# Shaping a minibinder against a bacterial inorganic diphosphatase

Our target is a bacterial inorganic diphosphatase: MKVVNHEFWEEITQITTAQQVIIDRPKGQPHPHYPEMIYPLDYGYIENTSASDGGGIDVWVGSLQTKMLTGILCTFDTLKRDAEIKLLLACSARDVETIINFHDHAMKILYIPKPKD

We start from this minibinder: MKKKVKKLTKKEKNELADIALEFFELFKKQLGVDDETADIAALAVLKEIVAIHGLDVSAEDYDDIMEIVRERR

Folding the sequences together gives this model.
Amino acid sequence: MKVVNHEFWEEITQITTAQQVIIDRPKGQPHPHYPEMIYPLDYGYIENTSASDGGGIDVWVGSLQTKMLTGILCTFDTLKRDAEIKLLLACSARDVETIINFHDHAMKILYIPKPKD
Amino acid sequence: MKKKVKKLTKKEKNELADIALEFFELFKKQLGVDDETADIAALAVLKEIVAIHGLDVSAEDYDDIMEIVRERR
């Protein structure tokens, strides 16, 4: 299945390798607005990038040994009617499940694994 | 990265429509949303993809793209 083309994946991969990943919400840190929500994995953004909200492209870092792009999450906020794309670095299927369960139930979340070469 | 508004070619509109259609189908099939919600979500995701690549697409071109999606689904 080809959700997006080879060029899309190549460009996203280049972004993750060419720019520094900044972790500003490390695993174990409480969420700033919902302190009972504890980040289950490192979360941050890619330096020198812009998403539609003006901030850097968000990234989750999982538990796999090799820190490479493993997929994306597409989140759709059903109340605000907006979407975000979050990059998944080194995320196993279990990591992805954990990340999805961290999100609010009002979010509709698609997981799109990176195609194998 | 510069954002520029330019008129899209028919080929470019079809390529973006293919992407949006895939998201429309994923939202419906995997998340069980209705057609209206899937249309809204697919457009929102497409706008995010366009923004990440530093492109700026006009409202008219988005309308054309989503009409293509509606014709194909």

Every structure and outcome here is a model's prediction, and none comes from an experiment.

## The target's N-terminal stretch

We begin with E22Q+F23L+F27D+A44I on the binder, and predicted binding is far weaker. In the starting design, F23 and F27 on the first helix cover a hydrophobic patch that includes the target's V4, C74, F76 and L110. After the swaps, the binder has no reliable placement. Shrinking one ring and replacing the other with a charge plausibly spoils that fit, though no swap is tested alone.

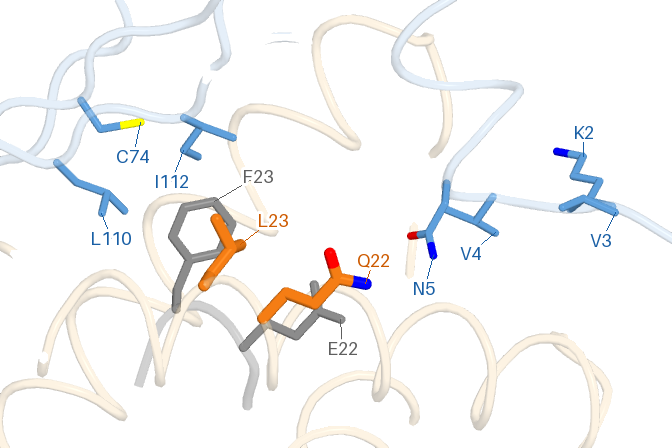
F23L and E22Q near target V3, V4, C74 and L110, with old side chains gray, new ones orange and target residues blue. Dashes in these pictures mark polar contacts in a single prediction; the text counts only contacts that most of the models share.

Back on the starting design, E22F+A44G is computed to be unfavorable. The new phenylalanine lies against the target's V3 and V4, but cannot make glutamate's hydrogen bond to the V3 backbone. On the binder's second helix, alanine 44 meets target F76, D82 and A83, whereas glycine only grazes A83. Either loss could matter.

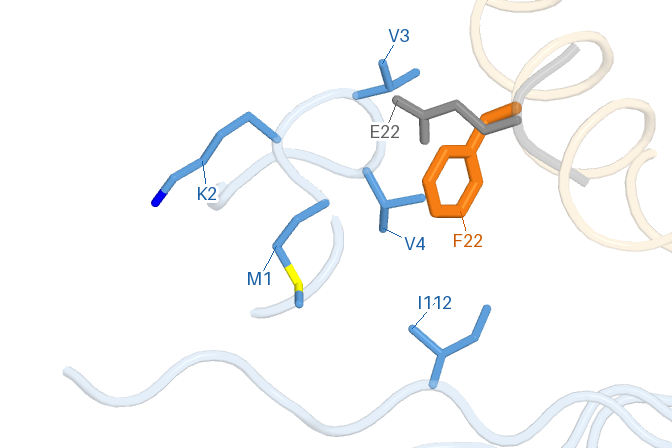
E22F beside target M1, K2, V3, V4 and I112.

With H53L+L55F, predicted binding is stronger. Binder position 53 trades a hydrogen bond to the target's E11 for hydrophobic contact with its F8, while F55, in a binder loop, just brushes target E7. Leucine against an aromatic ring is the likelier explanation, but the swaps come as a pair. We carry both forward in the best design so far.

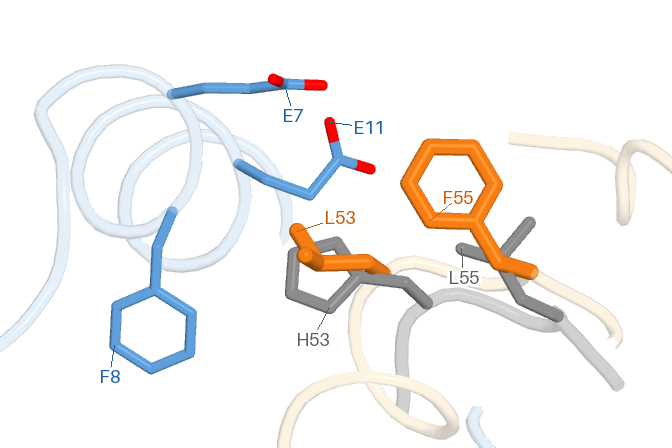
H53L and L55F with target E7, F8 and E11.

## Around the target's S52 and I85

The design E22S+L26G+A41G+E48D is expected to reduce affinity sharply. Every swap shortens or removes a side chain. Binder positions 22, 26 and 41 now barely reach partners such as the target's V3, L110 and F76. Aspartate 48 hydrogen-bonds to the backbone of target I85, where glutamate bonds to S52, and the whole binder shifts. Lost packing may be compounded by glycine's tendency to loosen helices.

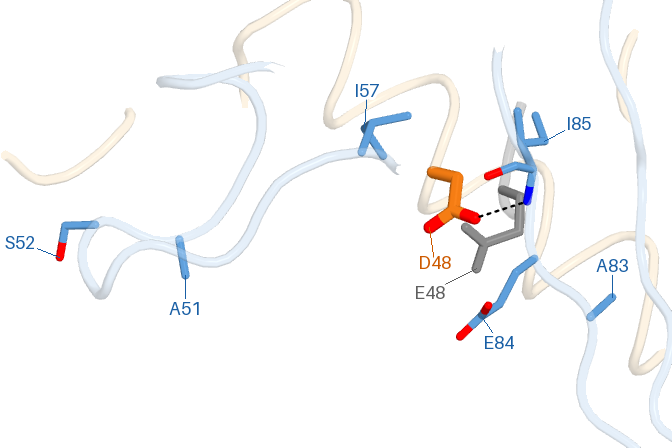
E48D among target S52, I57, A83, E84 and I85.

Now take V33L+I52R, which is computed to be strongly unfavorable. In the best design so far, V33 touches the target's K108, and I52 nestles among its F8, I57 and I85. The variant gives no trustworthy pose, so we can only infer that a long, charged arginine suits that oily site poorly.

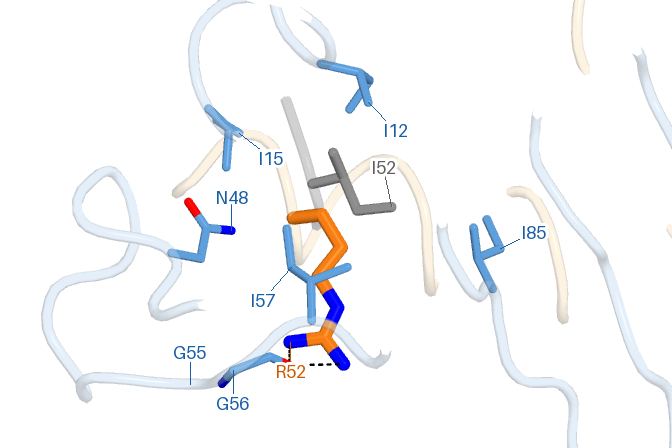
I52R near target I12, I15, I57 and I85.

E22M+I49W leaves predicted binding about the same. Tryptophan keeps isoleucine's contacts with the target's F8 and I85 and also reaches I12. Methionine, however, gives up target M1 and V3, and the binder's F23 loses V3, V4 and L110 on the target. Gains and losses may cancel, and we keep neither swap.

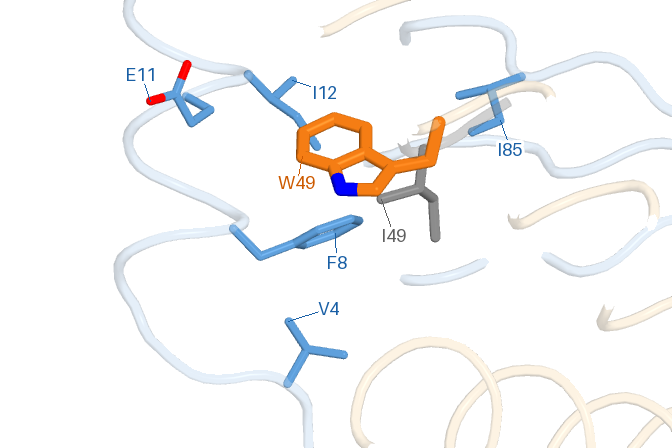
I49W with target V4, F8, E11, I12 and I85.

## The target strands carrying F76 and K108

Here is a single swap, A41S, and it is expected to reduce affinity. Both alanine and serine sit against the target's F76, so the contacts don't explain the result. Perhaps a hydroxyl pays a price for leaving water when it finds no hydrogen-bond partner beside the ring.

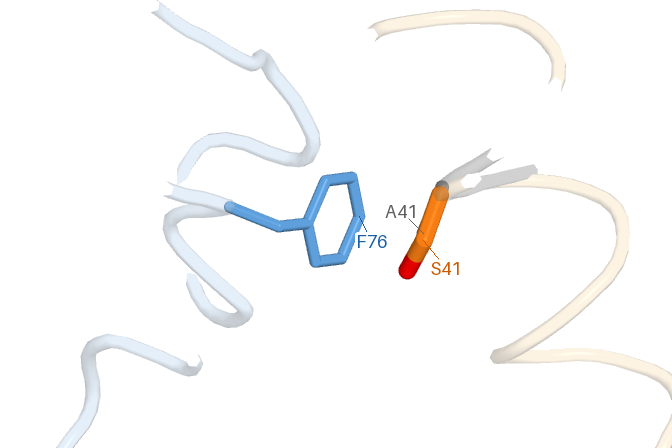
A41S next to target F76.

At the same position, A41V gives weaker predicted binding. Valine still touches target F76, but the binder's A44 loses that ring and its I40 loses target R81. A branched side chain may crowd this spot, and valine is also less comfortable in a helix. Alanine stays.

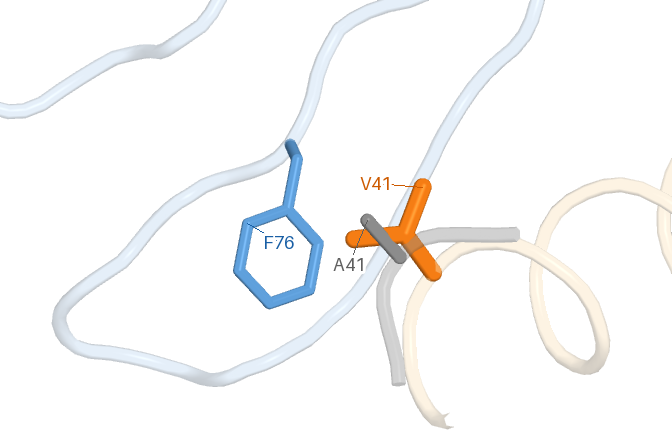
A41V next to target F76.

Next, L31Q+T37D+I40V+V45I is computed to be favorable. Glutamine 31 gives up leucine's contact with target L110, but stays against K108 and I109 and hydrogen-bonds to the I109 backbone. Where threonine 37 only skims target F76, aspartate rests against it and forms a salt bridge with R81.

Valine 40 retains the target's F76 and R81, and isoleucine 45 extends from its C74 to A83 and I85. Matched polar partners and fuller hydrophobic packing could both contribute, and we can't divide the credit. All four swaps join the best design so far.

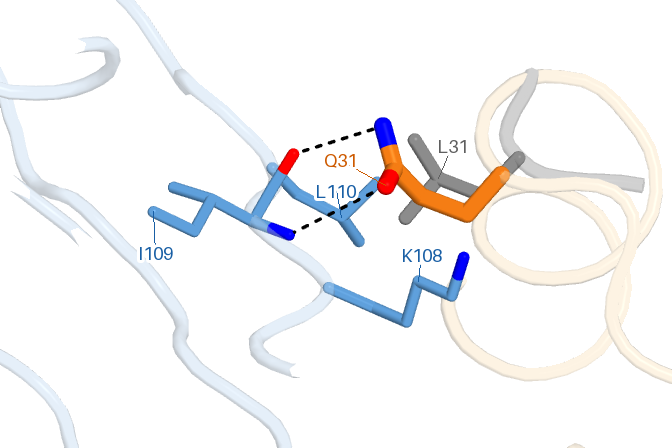
L31Q alongside target K108, I109 and L110.

With F27Y+D37Y, predicted binding is much weaker. Tyrosine 27 gains a hydrogen bond to the backbone of target K108 but loses phenylalanine's contact with F76. Tyrosine 37 touches the target's F76 and K108, but the salt bridge to R81 is gone. The new hydrogen bond apparently does not repay those losses.

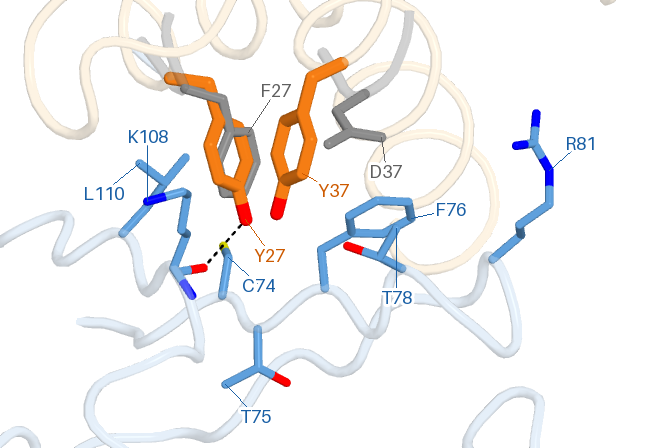
F27Y and D37Y near target F76, R81, K108 and L110.

The combination E22F+Q31G+A44Q+I45V is expected to reduce affinity greatly. It does make new contacts: phenylalanine 22 spreads over the target's N-terminus, and glutamine 44 hydrogen-bonds to the backbone of target R81 and A83. But glycine 31 trades the side-chain contacts with target K108 and I109 for a backbone hydrogen bond to K108, and valine 45 lets go of target C74 and A83. What is surrendered seems to matter more.

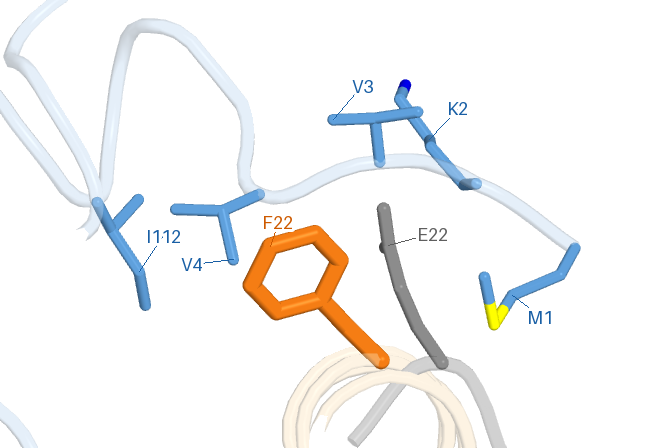
E22F with target M1, K2, V3, V4 and I112.

On its own, Q30W is computed to be unfavorable. Glutamine 30 lies against target L110, whereas tryptophan moves onto K108 and I109. The binder's neighboring Q31 loses its hold on those same residues, hydrogen bond included. It looks as though the large ring displaces a useful neighbor.

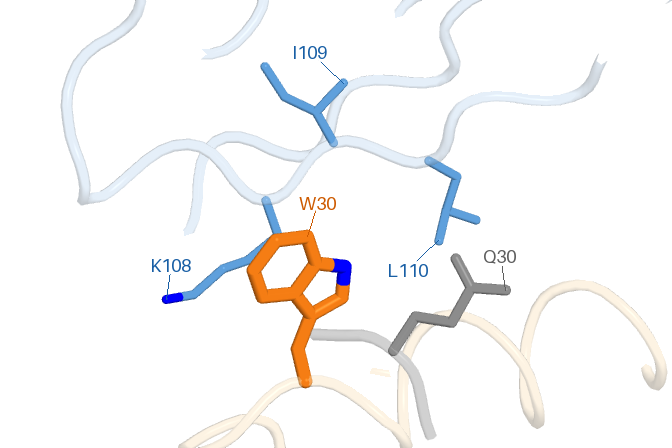
Q30W near target K108, I109 and L110, with the old binder laid onto the new pose.

## Along the binder's second helix and beyond

For E22D+A41L+I49K+I52W, predicted binding is far weaker. Aspartate 22 gains a hydrogen bond to the backbone of target V4, and leucine 41 reaches target A83 as well as F76. Lysine 49 leaves the target's V4 and F8 for a salt bridge with E11, while tryptophan 52 exchanges target F8 for I12 and I15. The contacts offer no clear culprit, though leaving F8 and adding bulk may both be costly.

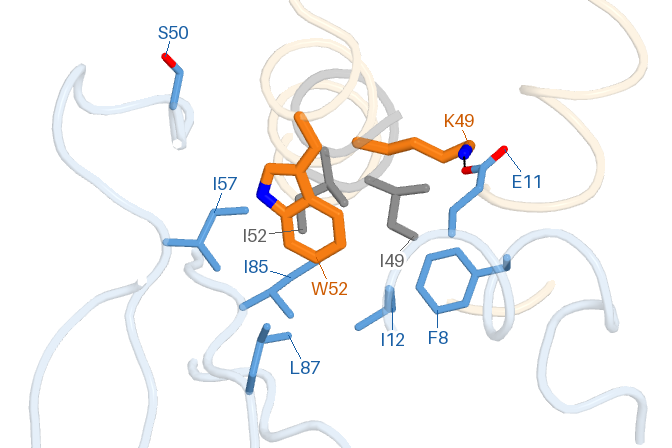
I52W and I49K among target F8, E11, I12, I57 and I85.

Now A44G by itself is expected to enhance affinity. Alanine rests on target A83, and glycine hardly touches it. Elsewhere, binder F27 gains target C74, while binder I19 loses target N5. Removing the methyl might let the helices settle differently, but the contacts don't establish that. We saw this swap fare worse alongside E22F, although the rest of the binder also differs now, so we can't simply blame E22F. Glycine 44 enters the best design so far.

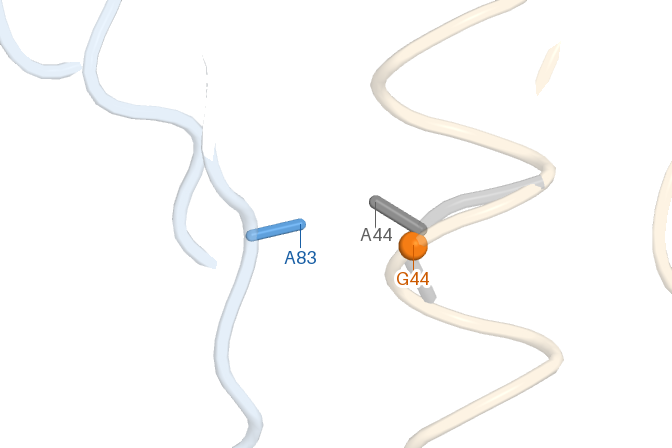
A44G beside target A83.

With K6I, predicted binding is essentially unchanged. This position lies in a binder loop, and neither lysine nor isoleucine makes lasting contact with the target. Binder I49 picks up target V4, with no evident benefit. We keep the lysine.

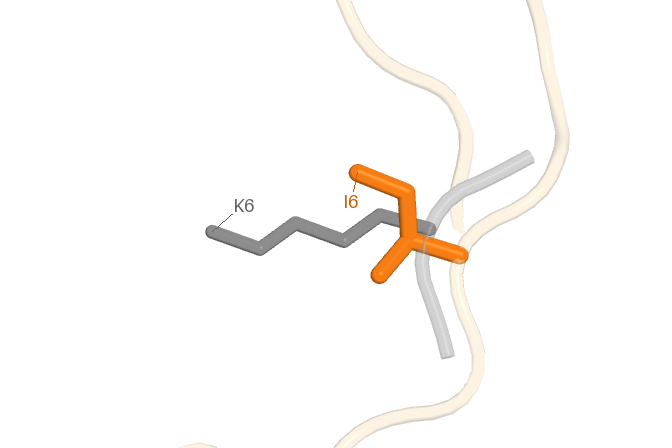
K6I, with no target residue close enough to be drawn.

The pair D37T+E48D is computed to be unfavorable. Threonine stays against target F76 but cannot form the salt bridge with R81. Aspartate 48 keeps the hydrogen bonds to target S52 and adds one to the I85 backbone, yet loses contact with E84. The missing charge pair is a reasonable suspect, though the shorter reach at 48 may contribute.

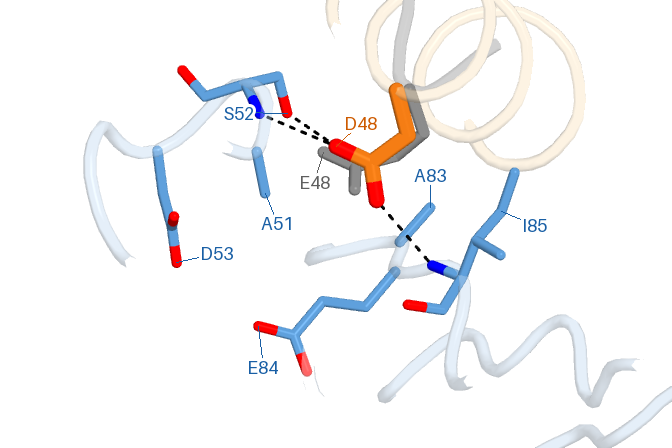
E48D near target S52, A83, E84 and I85.

Consider F23W+E36G+D37W+I52H, which is expected to reduce affinity by a wide margin. The binder can no longer be placed with confidence, so we reason from the old contacts. Its F23 fits among target V3, V4, C74, L110 and I112, where tryptophan may be too large. Its E36 only grazes target R81, but replacing D37 removes the salt bridge there, and histidine 52 brings polarity into a hydrophobic cluster.

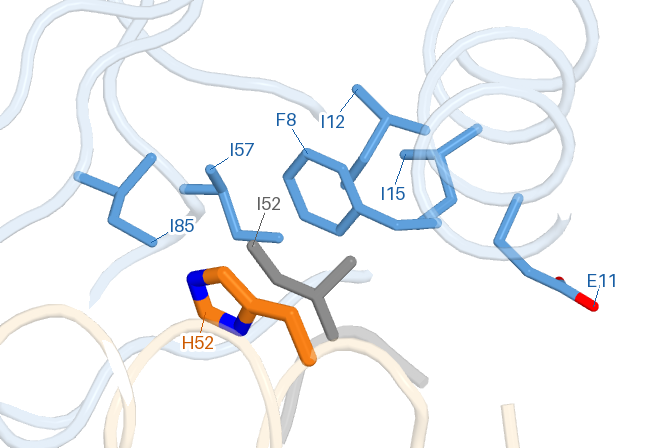
I52H among target F8, I12, I15, I57 and I85.

With V40I+I45R+I52V+L53R, predicted binding is much weaker, and no dependable pose emerges. Before the swaps, binder I45 lies on target C74, A83 and I85, and binder L53 on target E7 and F8. Arginines would bring charge into largely nonpolar contacts, which seems more disruptive than the conservative swaps at 40 and 52, although this design cannot separate them.

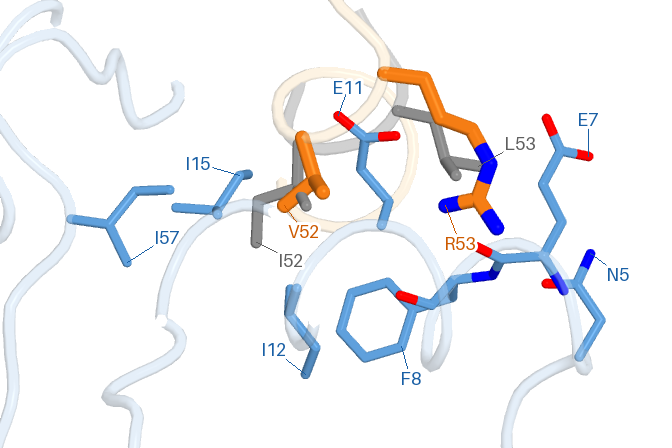
L53R and I52V near target E7, F8, E11, I12 and I57, with the variant laid onto the earlier design's pose.

## The whole interface

The best design overall carries L31Q+T37D+I40V+A44G+V45I+H53L+L55F. Its predicted binding is far stronger than that of the starting design, and its interface is modelled with confidence.

Here is its sequence: MKKKVKKLTKKEKNELADIALEFFELFKKQQGVDDEDADVAALGILKEIVAILGFDVSAEDYDDIMEIVRERR

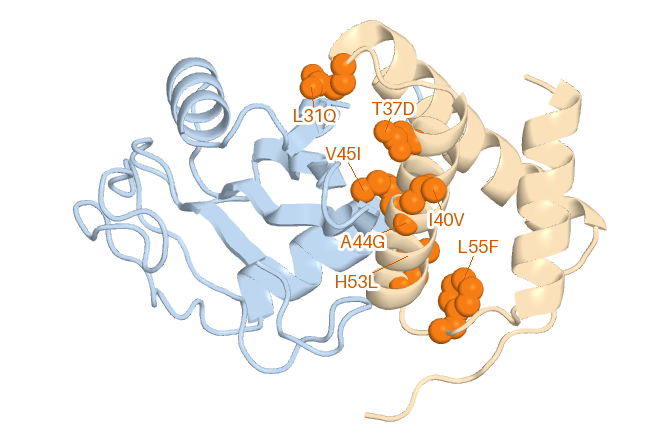
The whole final complex, with the target pale blue, the binder pale orange and the side chains that differ from the start as orange spheres.

So what does this target want from a binder? The predictions favor a broad hydrophobic face across two helices. On the first, phenylalanines at 23 and 27 cover the target's V3, V4, C74, F76 and L110. On the second, valine 40 and alanine 41 meet target F76, isoleucine 45 spans its C74, A83 and I85, and nonpolar side chains at 49, 52 and 53 gather around its F8. Small residues matter too: in single swaps, alanine is preferred to serine or valine at 41, and glycine to alanine at 44.

Around that face, the predictions favor polar side chains with definite partners: glutamine 31 for the backbone of target I109, aspartate 37 for target R81, and glutamate 48 for target S52. These preferences, like most of the hydrophobic ones, come from grouped swaps and are less certain individually.

The designs predicted to bind more weakly suggest what to avoid: charge at binder positions 27, 45, 49, 52 or 53, loss of the acid at 37, several contact residues trimmed at once, and a bulky ring at 30 that takes over its neighbor's site.